Scientist: The target is acetolactate synthase from Desulfocapsaceae, possibly just one domain of it.

Target sequence: MEKTRQVDAIAVLELVVNNHPGVMSHICGLFSRRAYNVEGIICIPMQDGMTSKMWLQVNEENKLEQIIKQVKKLPDVLTIERHDGGHRVFERVGVLV

Starting binder: SSNLSRKEKVKIFNKIMEELFSELGVPYEKYQELMKRYEEGDEEAAEELSKMGVVVYPLRSREEFEEALKSFGDPKGFVDFQKKMIERLLS

Backbone model:
Amino acid sequence: MEKTRQVDAIAVLELVVNNHPGVMSHICGLFSRRAYNVEGIICIPMQDGMTSKMWLQVNEENKLEQIIKQVKKLPDVLTIERHDGGHRVFERVGVLV
Amino acid sequence: SSNLSRKEKVKIFNKIMEELFSELGVPYEKYQELMKRYEEGDEEAAEELSKMGVVVYPLRSREEFEEALKSFGDPKGFVDFQKKMIERLLS
């Protein structure tokens, strides 16, 4: 058990997705329907103009792996990678908070 | 971070975004130009902005996350929500 009141373990999901309408809604909808909180969203188009890189900051909870499996099934999700402990994309923006 | 002025926060934010976009090979200046056009009344810029960059952090509650989700289907609403989140970050 943690000795301090640190933020619980966080994960950042890094995705490559097609730039089709509704892709962010479909992904985030999987989290929303399961009442799984998302603490941050960053999505930026890649140079090809056809795909985007997307990062989601979430807390680690038992259901996370189940949600990842569902996200992988979405046709517009090309890749998804889990980063435990965080990702610099949110850590850098976090200095402004 | 409470000691930073808004001007200092804007400078830091733009530096972070420029570096992030550069790592992806996409010029941040295009995003900034589109935002300026939108603020000047070019509503078509919202469509392009809705396809470009999203920075939504921190979401303080499930309700804010759901508000963000509802905005994804509305380019103008999405850009306005994005601006609200960025302004909160910079204030």

All structures and binding effects here are computational predictions, with no experimental measurements behind them.

What verdict would you give F13L+F65K for binding the target?

Colleague: Unfavourable; predicted binding drops sharply. In the binder's first helix, L13 still meets the target's L96, as F13 did. In its fourth helix, F65 rests against the target's C28, F31, S32, V38 and I41, whereas K65 only grazes V38. Trading an aromatic ring for a charged chain on this mostly nonpolar patch is the likelier cause, though F13L may contribute.

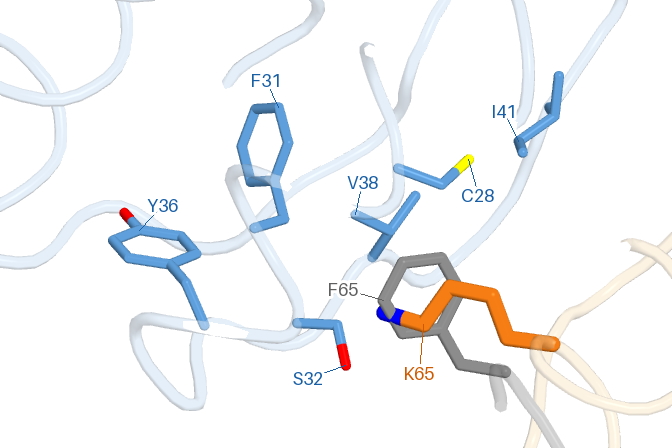
F65K beside the target's C28, F31, S32, V38 and I41, with the old side chain gray, the new one orange and target residues blue. In every panel, a dashed line is a polar contact in that particular model; some don't hold up in repeat predictions, and the text doesn't count them.

Scientist: Describe the change in predicted affinity resulting from F65Y+L89M.

Colleague: Predicted affinity holds about steady. Tyrosine keeps the ring's contacts and adds a hydrogen bond to the backbone of the target's C28. In the binder's fifth helix, M89 retains the target's L96 and V97 but loses V93. Preserving the ring probably preserves the fit, and the extra bond brings no evident net gain.

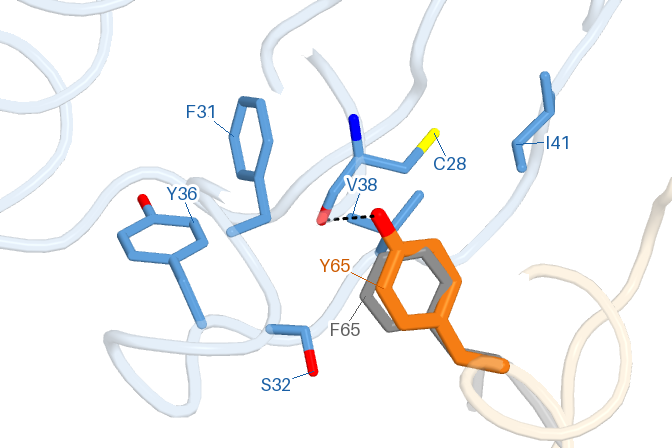
F65Y with the target's C28, F31, S32, V38 and I41.

Scientist: If I introduce L59Y+L89W, what happens to binding?

Colleague: Predicted binding decreases greatly. On the binder's strand, Y59 keeps leucine's backbone hydrogen bond to the target's E39 and its contacts with E39 and I41. W89 holds on to the target's L96 but loses V93 and V97. Tryptophan may be too bulky there, or tyrosine's hydroxyl may be poorly accommodated; this pair can't separate the possibilities.

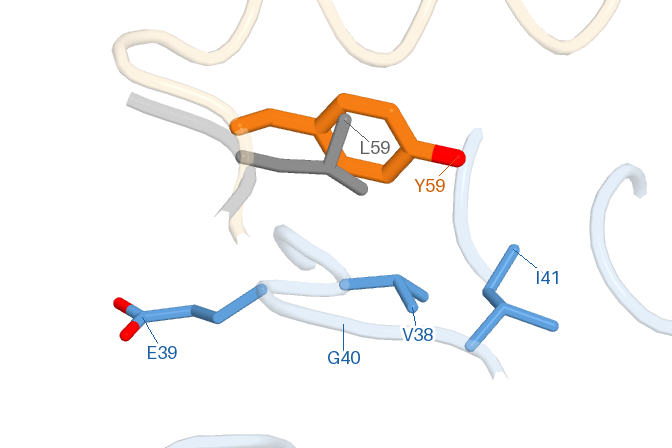
L59Y beside the target's V38, E39, G40 and I41.

Scientist: After F65T+L89M, does the binder bind the target more or less avidly?

Colleague: Much less avidly, the predictions suggest. T65 only brushes the target's V38, leaving the ring's patch uncovered, and M89 again loses the target's V93. Since L89M was tolerated alongside F65Y, the small, polar threonine is the stronger suspect.

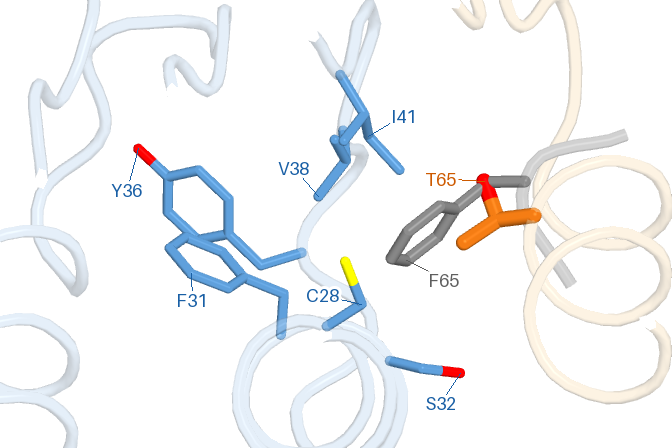
F65T with the target's C28, F31, S32, V38 and I41.

Scientist: What is your verdict on F21L+F65G?

Colleague: Unfavourable; modelled binding goes down a long way. In the binder's first helix, F21 touches the target's I44, while L21 finds no stable partner. G65 has no side chain to cover the patch around the target's C28, and glycine also tends to destabilise helices. Both replacements remove nonpolar contact, so both may cost something.

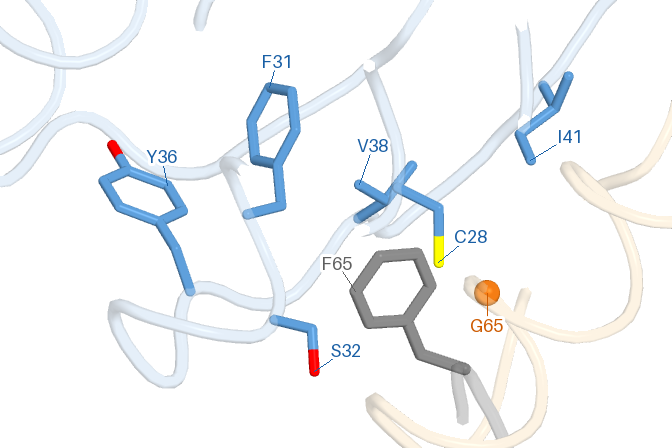
F65G near the target's C28, F31, S32, V38 and I41.

Scientist: How does predicted affinity change with V54T+L59F?

Colleague: It stays roughly level. In the loop before the binder's strand, T54 keeps valine's backbone bond to the target's C43 and its contact with M24, while exchanging side-chain contact with C43 for I41. F59 extends leucine's reach to the target's V38 and G40. That broader coverage yields no net benefit here, so the starting design remains the running best.

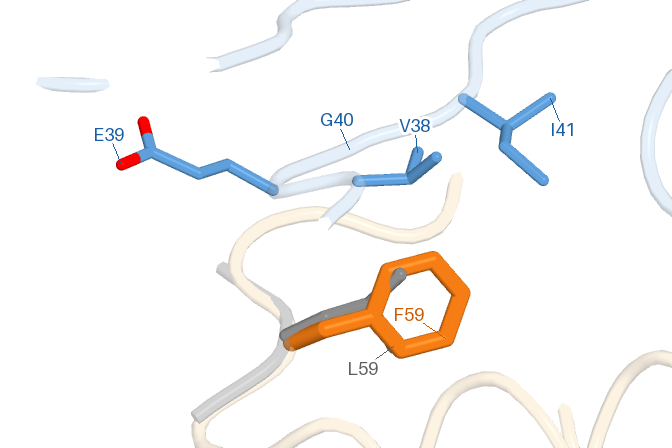
L59F against the target's V38, E39, G40 and I41.

Scientist: Suppose I introduce I12V+F72I. What happens to binding?

Colleague: It is predicted to decrease. In the binder's first helix, the shorter V12 still reaches the target's L96. In the fourth, F72 spans the target's M24, S25 and C28, but I72 meets only M24. A branched side chain probably covers this helical surface less well than a flat ring, although I12V could share the blame.

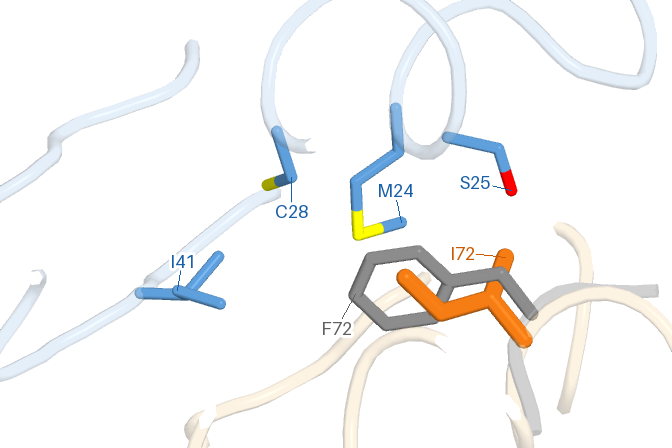
F72I with the target's M24, S25, C28 and I41.

Scientist: With V54A+L59F, is binding more or less avid?

Colleague: Apparently neither; computed binding looks unchanged. A54 gives up valine's side-chain contacts with the target's M24 and C43 but keeps the backbone bond to C43. F59 again adds the target's V38 and G40. With threonine and alanine both tolerated at binder position 54, its side chain seems to matter little, unless F59 compensates each time.

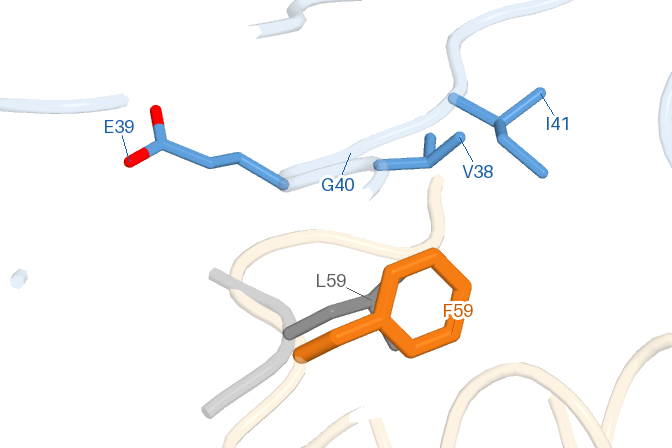
L59F alongside the target's V38 through I41.

Scientist: What verdict does Y57M+L69A get?

Colleague: Unfavourable; predicted binding falls steeply. On the binder's strand, Y57 touches the target's G40, F90, V93 and V97; methionine loses V97 and picks up I42. In the binder's fourth helix, L69 lies against the target's S25 and C28, while alanine keeps C28 and meets S25 through a backbone hydrogen bond. Neighbouring contacts slip too, suggesting that the reduced bulk loosens the fit, but neither replacement is isolated.

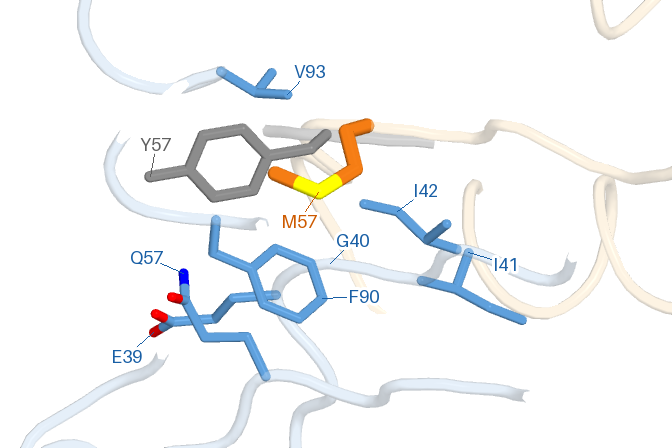
Y57M among the target's G40, I42, F90 and V93.

Scientist: Describe what E19D+V26A does to predicted affinity.

Colleague: Predicted affinity rises, and this variant becomes the running best. In the binder's first helix, D19 keeps glutamate's salt bridge to the target's R92 and also nestles against that arginine. Binder loop position 26 only skims the region around the target's P45, before and after, while the binder's L24 gains the target's M46. A shorter acid and a smaller loop residue may permit closer seating, but these modest changes don't settle the cause.

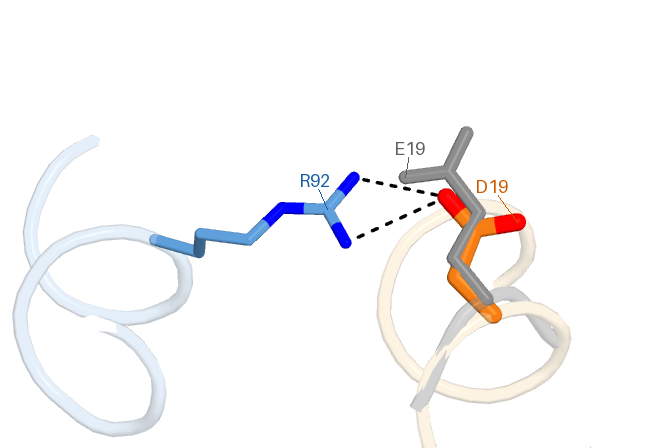
E19D beside the target's R92.

Scientist: If I add G53Y+F78L to that running best, what happens to binding?

Colleague: Binding decreases in the model. In the binder's loop, Y53 makes a contact with the target's P45 that glycine scarcely had. In its fifth helix, L78 loses phenylalanine's faint touch on the target's M24. Elsewhere, the binder's L24, V54 and Y57 lose contacts with the target's M46, C43 and V97, respectively. The loop may need glycine's flexibility, or F78 may support the binder's fold.

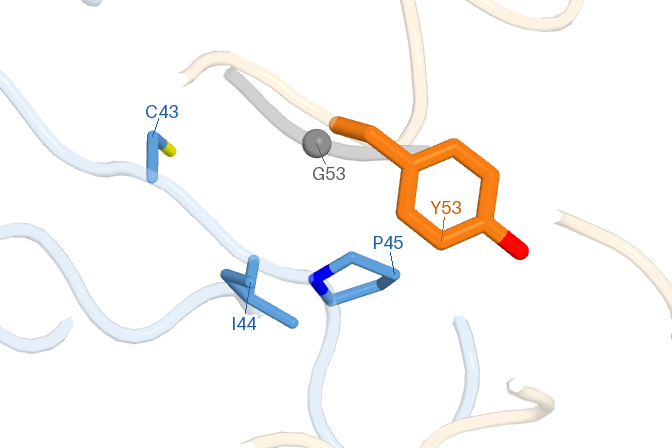
G53Y near the target's C43, I44 and P45.

Scientist: After F21Y+L69H, does it bind more or less avidly?

Colleague: Neither, it seems; predicted binding is much the same. Y21 preserves the ring's contact with the target's I44. H69 keeps leucine's contacts with the target's S25 and C28 and adds hydrogen bonds to S25. The binder's E23 also switches its salt bridge from the target's R88 to R92. A polar side chain seems acceptable at binder position 69, perhaps because serine offers it a partner.

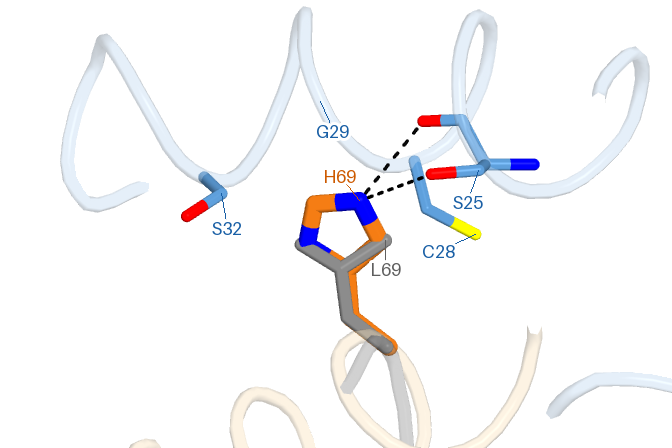
L69H with the target's S25, C28, G29 and S32.

Scientist: How would you judge L20Q+M52V?

Colleague: Neutral; predicted binding is essentially flat. In the binder's first helix, Q20 retains leucine's contacts with the target's I44 and V89 but loses W55. In its third helix, position 52 only skirts the target's P45 with either residue. Glutamine's methylene groups may supply enough of leucine's nonpolar surface.

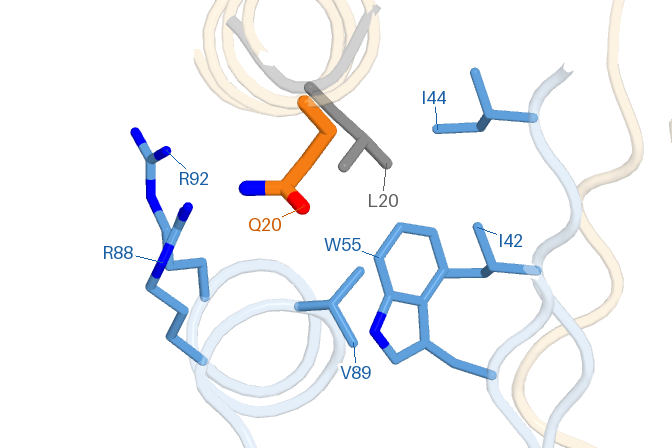
L20Q among the target's I44, W55, V89 and R92.

Scientist: What change in predicted affinity follows P58L+L59F?

Colleague: Predicted affinity rises, so this variant is the new running best, with E19D+V26A retained. Where the binder's P58 touched only the target's V97, L58 also reaches F90 and V93. F59 again adds the target's V38 and G40.

The strand pairing shifts as well: the binder's V55 and Y57 now make the backbone bonds to the target's C43 and I41, taking over from V54 and V56. Removing proline frees a backbone NH and may let the strand realign. Earlier variants with L59F were neutral, which points toward P58L or the combination, though P58L isn't tested alone.

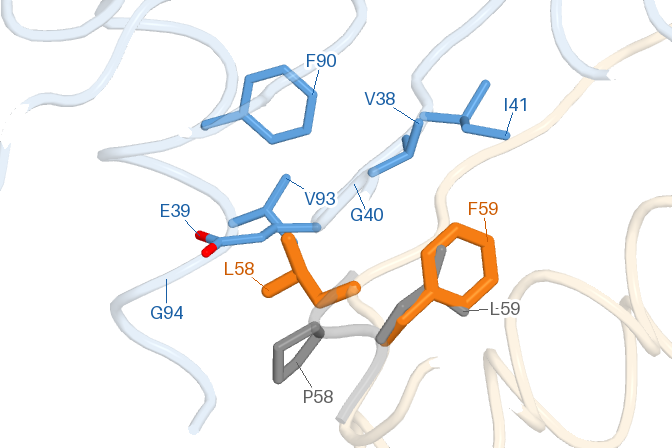
P58L+L59F with the target's V38 through I41, F90 and V93.

Scientist: If I then introduce L24N+Y57T, what happens to binding?

Colleague: It is expected to stay put. At the end of the binder's first helix, N24 keeps leucine's contact with the target's I44 and its backbone bond to Q47, but loses M46 and K53. T57 preserves the backbone bond to the target's I41. Since the strand shifted, L58 covers the target's F90 and V93 in place of Y57, which may explain why the ring is dispensable here.

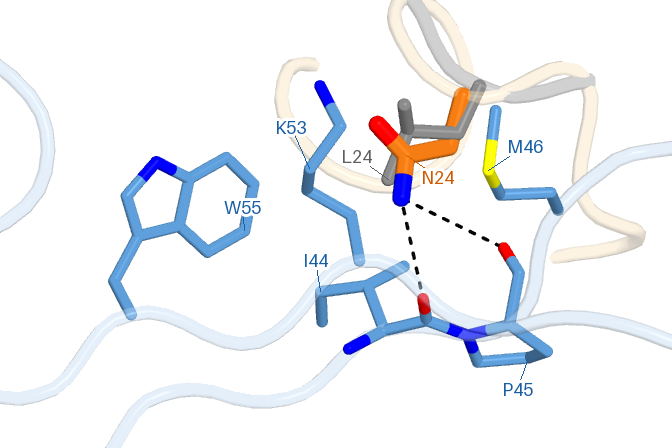
L24N near the target's I44, P45, M46 and K53.

Scientist: After F65W+L69Q, is the target bound more or less avidly?

Colleague: Apparently neither; modelled binding hardly moves, and the running best stands. W65 keeps the target's C28 and V38 and gains N37, while losing S32 and I41. Q69 trades leucine's contacts with the target's S25 and C28 for a hydrogen bond to S32, which the binder's E66 gives up. A large ring and a partnered polar group seem to offset what is lost.

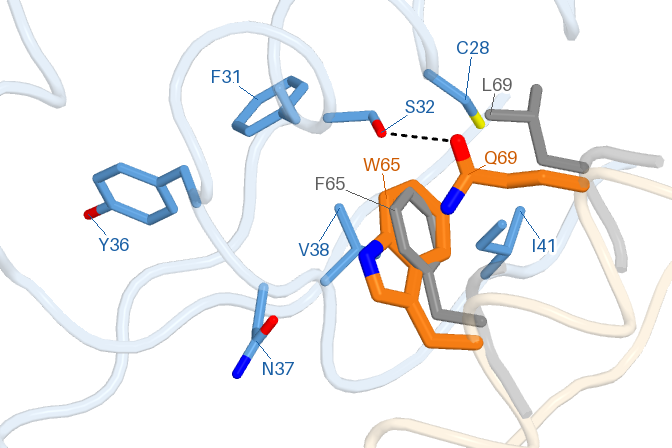
F65W+L69Q with the target's C28, S32, N37, V38 and I41.

Scientist: Which design is best overall?

Colleague: The one carrying E19D+V26A+P58L+L59F. It is predicted to bind far better than the start, and its modelled interface is confident.

Final binder: SSNLSRKEKVKIFNKIMEDLFSELGAPYEKYQELMKRYEEGDEEAAEELSKMGVVVYLFRSREEFEEALKSFGDPKGFVDFQKKMIERLLS

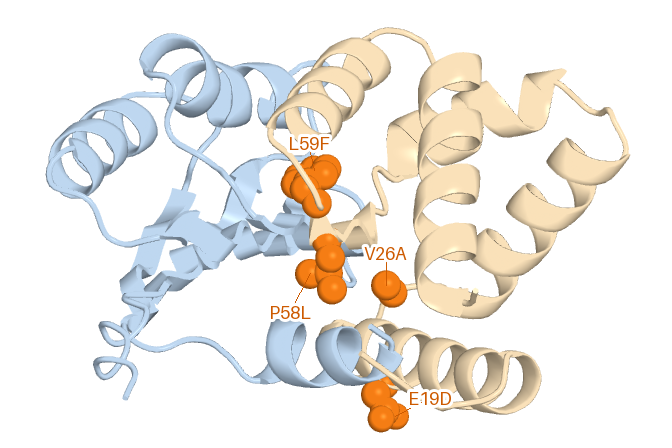
The final complex, with the target pale blue, the binder pale orange and side chains that differ from the start as orange spheres.

Scientist: What does this target want from a binder?

Colleague: The predictions favour an aromatic ring at binder position 65, covering the patch around the target's C28 and V38. Phenylalanine, tyrosine and tryptophan all appear to serve, while every variant with lysine, threonine or glycine there fares far worse. They also favour keeping F72 against the target's M24 and C28.

The favoured binder strand pairs its backbone with the target's E39, I41 and C43, with nonpolar L58 facing the target's F90, V93 and V97, and F59 beside V38 and I41. The first helix brings hydrophobic I12, F13 and I16 to the stretch from the target's R92 to L96, and acidic D19 and E23 to its arginines.

Binder positions 20, 24, 54 and 69 appear to tolerate some polar side chains, as does 57 once the strand has shifted. The predictions counsel against G53Y+F78L, L59Y+L89W and Y57M+L69A, although the responsible replacement in each pair remains uncertain.